Target, an archaeal Roadblock/LAMTOR2 domain-containing protein: MVTTKEMLDKILSDLESAGGVELSAIVSRHGLLMVSTESGILSSEAFAALTATLYMSAESTTTRLSDEVPKSIIVETGTKHVVTVEAGPKALLVVLADNAGSLGLILNDMKSASEKIAKIL

Starting design, a 69-residue minibinder: SKEIENLRDDLSMYTKQRPILVRALKIVQAKNKANGGKEKPSIKALTDQIDAVDKSYASSARRLAAALQ

This is the structural model for those sequences.
Amino acid sequence: MVTTKEMLDKILSDLESAGGVELSAIVSRHGLLMVSTESGILSSEAFAALTATLYMSAESTTTRLSDEVPKSIIVETGTKHVVTVEAGPKALLVVLADNAGSLGLILNDMKSASEKIAKIL
Amino acid sequence: SKEIENLRDDLSMYTKQRPILVRALKIVQAKNKANGGKEKPSIKALTDQIDAVDKSYASSARRLAAALQ
Repeated sequence: MVTTKEMLDKILSDLESAGGVELSAIVSRHGLLMVSTESGILSSEAFAALTATLYMSAESTTTRLSDEVPKSIIVETGTKHVVTVEAGPKALLVVLADNAGSLGLILNDMKSASEKIAKIL
Repeated sequence: SKEIENLRDDLSMYTKQRPILVRALKIVQAKNKANGGKEKPSIKALTDQIDAVDKSYASSARRLAAALQ
């Protein structure tokens, strides 16, 4: 019998196999880390909480400005993209990627992964 | 009014955000105690965000009270 966690682990593993993705995680909208490919975490509890509250603030902002929810949040640092997308009504999918990769391909791979996650959760 | 609706929405958002941050903070504080202080940067990140949420809540609550008079 395959557990929900095992199914989500597979989705993240497949996402990272596509290339360009250094780390991926599934976070509940309530700030709980559900699954992550990162080990040895620098406090994954803080990461999950901060990601969920960031998404709430972004959602509030886009709703106020145009009555829409975000399709994605993209944060670019000097070397990385941190990308967050909706993964159904209960979860968020987060990816860390190197800036050298194709953001468009990463976003497409994330869309496919998020649809699979939404069917499970 | 639109201002009142926005303030109520803001207060609702802060009310949802705070317990998320507090739950994470409690877990990280327990880990910090158990591992000799290795979680101090995470504690600071969470406490800074809780402080920001609390300040925003207080500001929105004062404005809502004024708008309802």

The site on the target is mostly helical, made up of E45, A46, A49, L50, T53, M56, S57, S60 and R64, with loop residues H30, G31, L32, I41, L42 and S43 alongside. The starting binder lays its first helix along this surface, while its second helix reaches target A46 and L50. All the structures and binding effects below are computed, and none has been measured. Each step modifies the best design so far, which I call the reference.

Step 1 is Q49A, in the binder's second helix. In summary, predicted binding moves sharply upward. The glutamine rests against target L50, whereas the alanine only grazes it, so the gain comes with less contact. A plausible reading is that a polar amide is a poor neighbor for leucine, and a small nonpolar group lets the surfaces settle together. Alanine also suits a helix well. Q49A enters the reference.

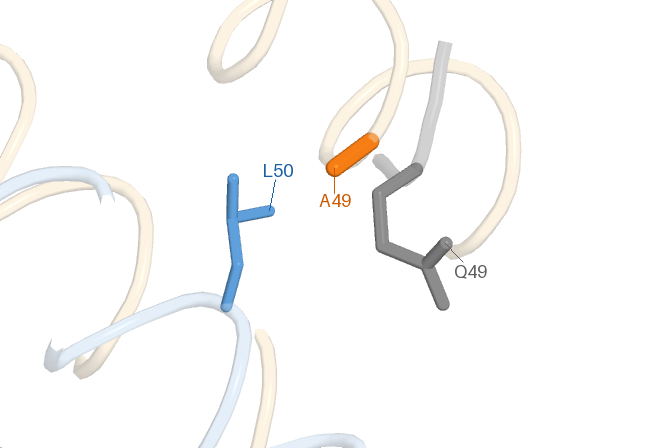
Q49A beside target L50, with the old side chain in gray, the new one in orange and the target in blue. These views use one predicted model apiece and draw its polar contacts as dashes; some don't hold up in repeat predictions, and the text doesn't count them.

Step 2 pairs Q17I with R23L, both in the first helix. Note that this greatly weakens predicted affinity. Binder Q17 lies against target T53 and M56 and hydrogen bonds to S57 and the T53 backbone. Binder R23 hydrogen bonds to the backbone of target H30 and leans on L32. The variant cannot be placed on the target with confidence, so it has no new contacts to read. Neither replacement side chain can hydrogen bond, which may be the trouble, but I can't divide the blame. The reference stays.

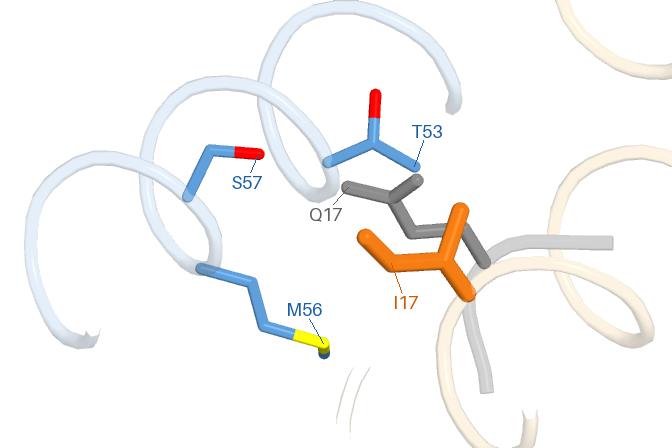
Q17I with target T53, M56 and S57.

Step 3 is K26G, in the first helix. The variant's engagement with the target likely remains about steady. Neither lysine nor glycine makes lasting contact with the target here, so there is little interface to lose. Glycine tends to destabilize helices, but no clear cost shows up. The reference keeps K26.

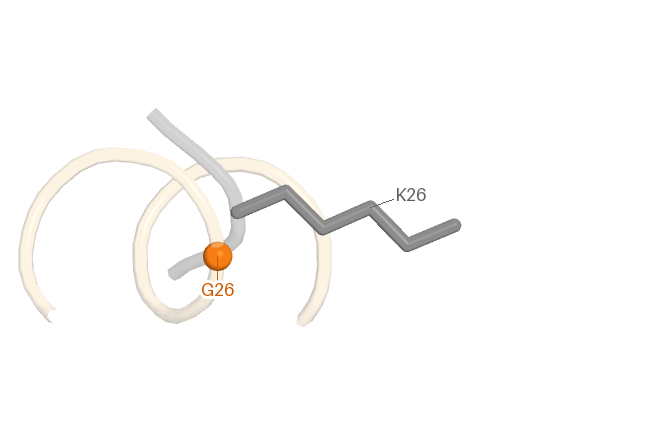
K26G, with no target residue near enough to draw.

Step 4 combines R23Q and V28F in the first helix. The variant is predicted to be far less able to bind. In the reference, binder R23 reaches the target's H30 backbone and L32, and binder V28 just brushes S43, E45 and A46. Again no trustworthy bound arrangement emerges. Glutamine may be too short to replace arginine, or the phenyl ring too large for valine's space. Both variants lacking R23 fare badly, though each carries a second change. Neither substitution is kept.

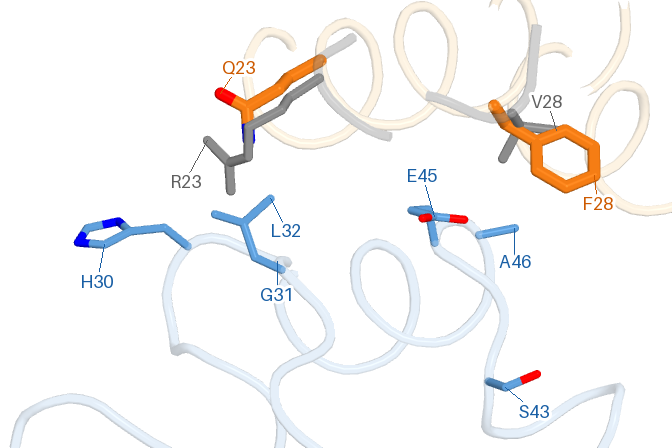
R23Q and V28F with target H30, G31, L32, S43, E45 and A46.

Step 5 is S42H, in the second helix. The substitution reduces predicted affinity. Binder S42 hydrogen bonds to the backbone of target S43, and the histidine trades that bond for contact with target A46. Since this is a lone change, the cost belongs to this position. I infer that a small hydroxyl fits against the target's loop in a way that a bulkier ring cannot. Serine stays.

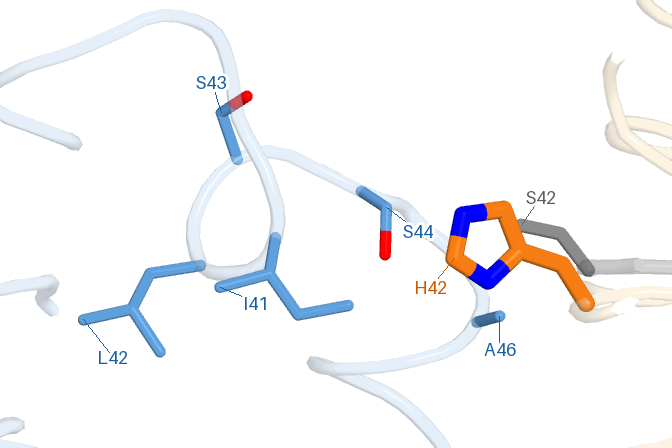
S42H with target I41, L42, S43, S44 and A46.

Step 6 brings N6Y in the first helix and A66V in the second. Predicted affinity stands above that of the reference. Both asparagine and tyrosine at binder position 6 lie against target R64 and make a backbone hydrogen bond to it. Position 66 has no persistent target contact as either alanine or valine. An aromatic ring offers arginine a broad face to lie on, which could explain the gain, but the contacts are unchanged in kind and valine might help through the binder's own fold. Both are carried forward.

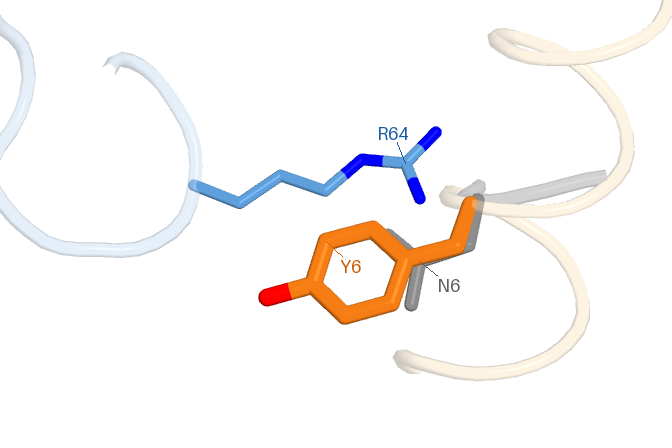
N6Y beside target R64.

Step 7 is Y6F with I27P, both in the first helix. The direction of predicted binding is steeply downward. Binder F6 still meets target R64, but without the backbone hydrogen bond. P27 touches target E45 as the isoleucine did, binder A24 now joins it there, and binder S42 loses its bond to target S43. Proline lacks the amide hydrogen a helix needs, so a distorted helix is my main suspect. The missing tyrosine hydroxyl is not tested separately. Both are dropped.

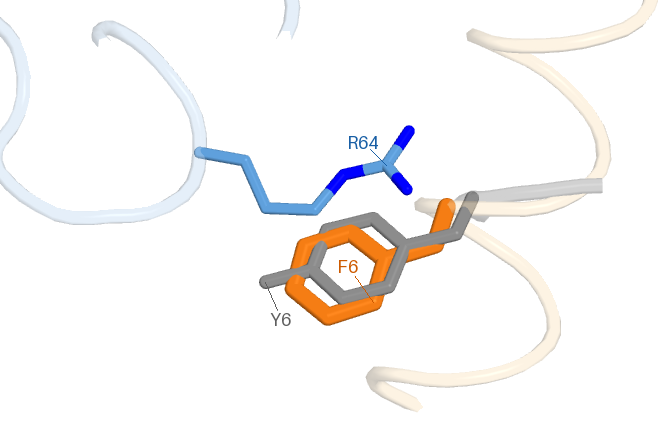
Y6F beside target R64.

Step 8 makes Q17N and L21F in the first helix. For this pair, predicted affinity is much weaker. The shorter asparagine still touches target T53, but loses M56 and the hydrogen bonds to S57 and the T53 backbone. Binder L21 sits on target A49 and T53, and phenylalanine extends that footprint to L50. Elsewhere, the hydrogen bonds from binder Y6 and S42 disappear. Position 17 may need more reach, or the larger ring may nudge the binder out of place. The reference is unchanged.

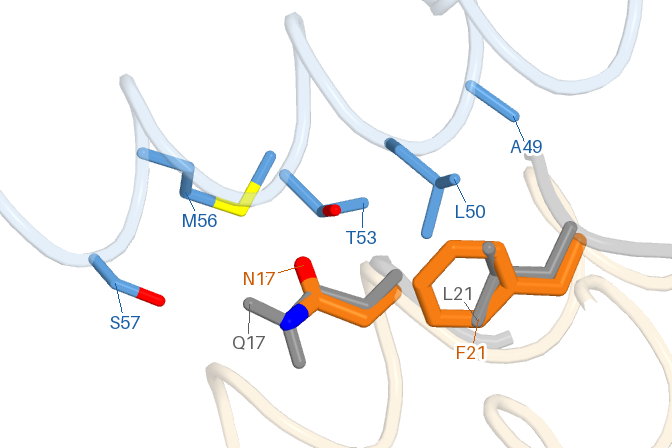
Q17N and L21F with target A49, L50, T53, M56 and S57.

Step 9 is K31Y, in the first helix. Engagement with the target likely fades a great deal. Binder K31 lies along target E45 and forms a salt bridge with it, while the uncharged tyrosine contacts target L42 instead. The hydrogen bonds from binder Y6 and S42 go too. This single substitution suggests that the charge pair helps position the whole binder, and that a new hydrophobic contact is a poor replacement. K31 stays.

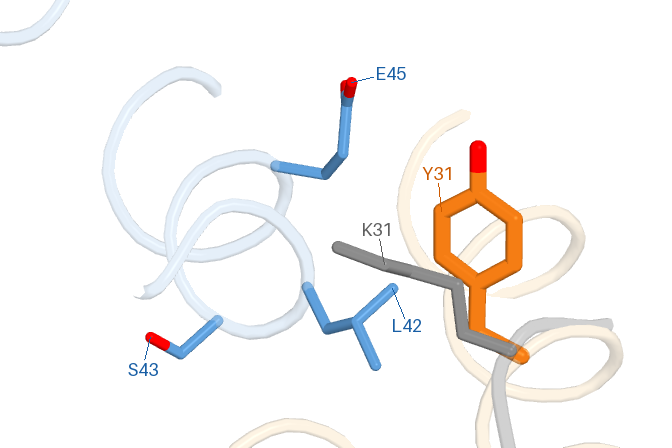
K31Y with target L42, S43 and E45.

Step 10 is E39K, in the loop between the binder's helices. The variant is modelled as much less able to bind. The glutamate barely reaches target S43, the lysine has no stable target contact, and binder S42 loses its bond to the S43 backbone. The direct contacts don't account for so large an effect. Reversing the charge in a lysine-rich stretch might disturb the loop that presents S42, but that is conjecture. The reference retains E39.

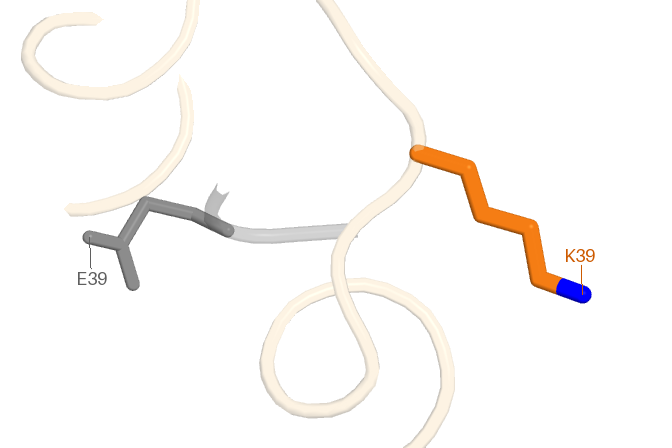
E39K, with the old binder overlaid on the new pose and no target residue near enough to draw.

Step 11 joins Q17K in the first helix with P41K in the second. Together the substitutions enhance predicted affinity. Binder K17 keeps the contacts with target T53 and M56 and the hydrogen bond to S57, giving up the bond to the T53 backbone. Binder P41 only skims target I41 and L42, whereas K41 settles against I41. Meanwhile binder K16 eases away from target M56. Lysine, like glutamine, has a long stem and a polar tip, which seems to suit position 17, though the gain could come from either change. Both enter the reference.

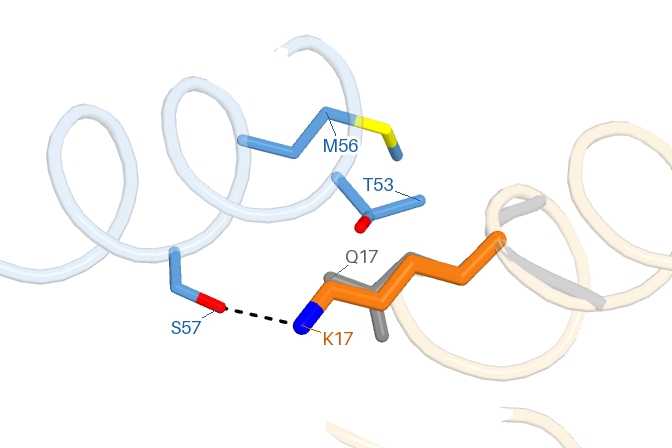
Q17K with target T53, M56 and S57.

Step 12 is K16M with N32D, both in the first helix. Predicted affinity stands roughly level with the reference. Methionine makes fuller contact with target M56 than the lysine's glancing touch, and binder position 32 holds no regular target contact before or after. The added hydrophobic contact apparently buys little, unless the aspartate offsets it. Neither is adopted.

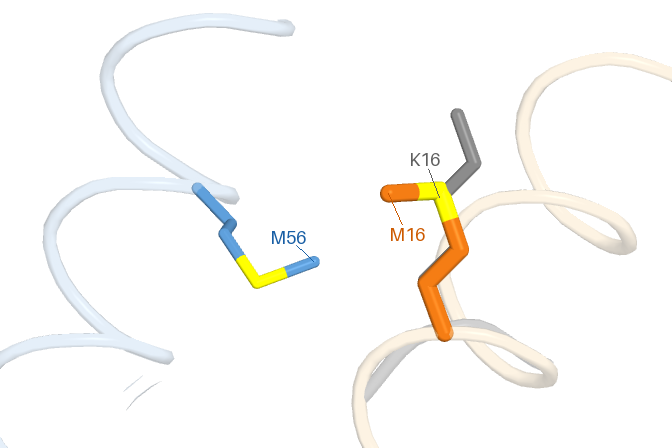
K16M beside target M56.

Step 13 is L21I with V28I, in the first helix. Overall, predicted binding moves downward. Binder I21 keeps target T53 but loses A49, while I28 presses on target E45, which valine hardly touched. Binder K16 and R23 pick up target M56 and L32 respectively, and the bond from binder S42 to target S43 is lost. Isoleucine branches closer to the backbone than leucine and may fit this patch less well, or the extra bulk at 28 may shift the binder. Both are set aside.

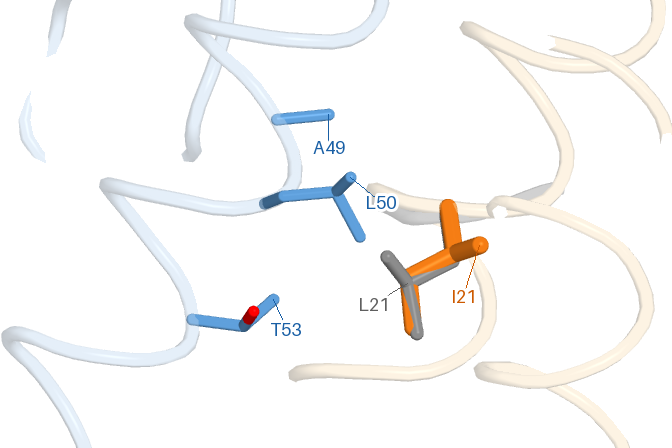
L21I with target A49, L50 and T53.

Step 14 tries K26G again, now on the updated reference. It leaves predicted affinity essentially as is. Position 26 still has no sustained contact with the target, with or without its side chain, in agreement with step 3. K26 remains.

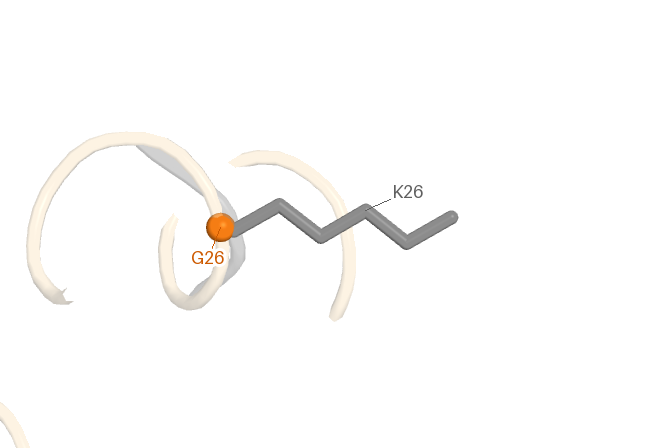
K26G in the updated binder, with no target residue close enough to show.

Step 15 combines D9Y and L21E in the first helix. The variant's engagement likely falls off sharply. Binder D9 is only marginally in touch with target R64, and the tyrosine lies against S60 instead. E21 stays on target T53 and hydrogen bonds to it, but loses A49. Binder M13 slides from target M56 to S60, R23 gains L32, and S42 loses its bond to S43. Putting a carboxylate on a largely nonpolar patch probably costs more than a hydrogen bond repays, although D9Y may contribute. Neither is retained.

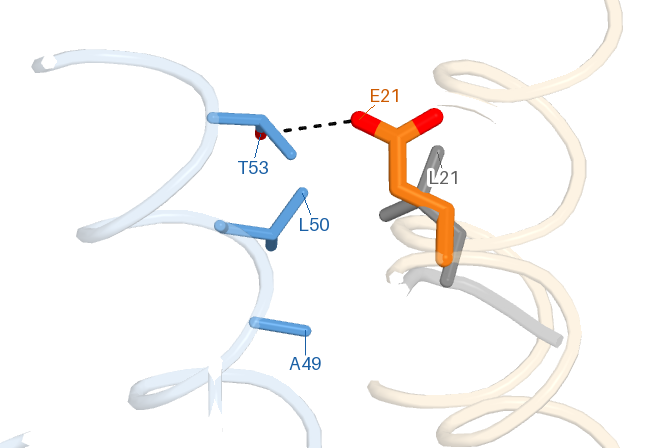
L21E with target A49, L50 and T53.

Step 16 is K17W with I20V, in the first helix. This variant is expected to be far less able to bind. In the reference, binder K17 spans target T53, M56 and S57, and binder I20 nestles against H30, A49 and T53. The variant yields no reliable placement on the target. Tryptophan may be too bulky to reproduce lysine's fit, and valine may leave a gap, but the two effects can't be separated. The reference stands.

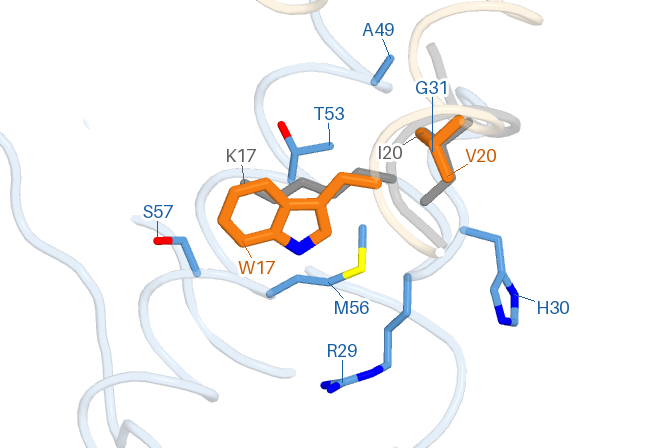
K17W and I20V with target H30, A49, T53, M56, S57 and their neighbors.

The best design overall comes from step 11 and carries N6Y, Q17K, P41K, Q49A and A66V. Its interface is modelled with confidence, and it is predicted to bind far better than the start.

Final sequence: SKEIEYLRDDLSMYTKKRPILVRALKIVQAKNKANGGKEKKSIKALTDAIDAVDKSYASSARRLAVALQ

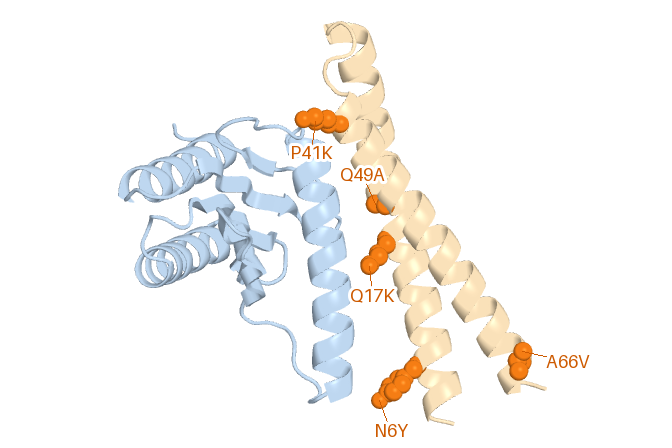
The final complex, with the target in pale blue, the binder in pale orange and side chains that differ from the start as orange spheres.

For this target, the predictions favor a nonpolar center held in place by polar contacts. In the center, binder M13 covers target M56, I20 and L21 cover A49 and T53, and L46 covers A46 and L50. Binder position 49 does much better as alanine than as glutamine. Position 17 appears to want a long, flexible side chain with a polar tip that reaches target S57, such as lysine or glutamine.

At one end, binder Y6 and D10 meet target R64 with an aromatic ring and a salt bridge. At the other, binder I27 and the positive K31 meet target E45, K41 rests on I41, and the small S42 bonds to the S43 backbone. Binder R23 adds a long hydrogen bond donor for the target's H30 backbone. Position 26 looks tolerant.

The clearest things to avoid, each predicted from a single substitution, are an aromatic replacement for K31, a bulky ring at 42 and a charge reversal at E39. Paired changes also argue, less firmly, against proline within the first helix, replacing L21 or R23, enlarging V28, and short or hydrophobic residues at 17. Extra contact alone is a poor guide, since several variants gain some while losing hydrogen bonds and are predicted to bind worse.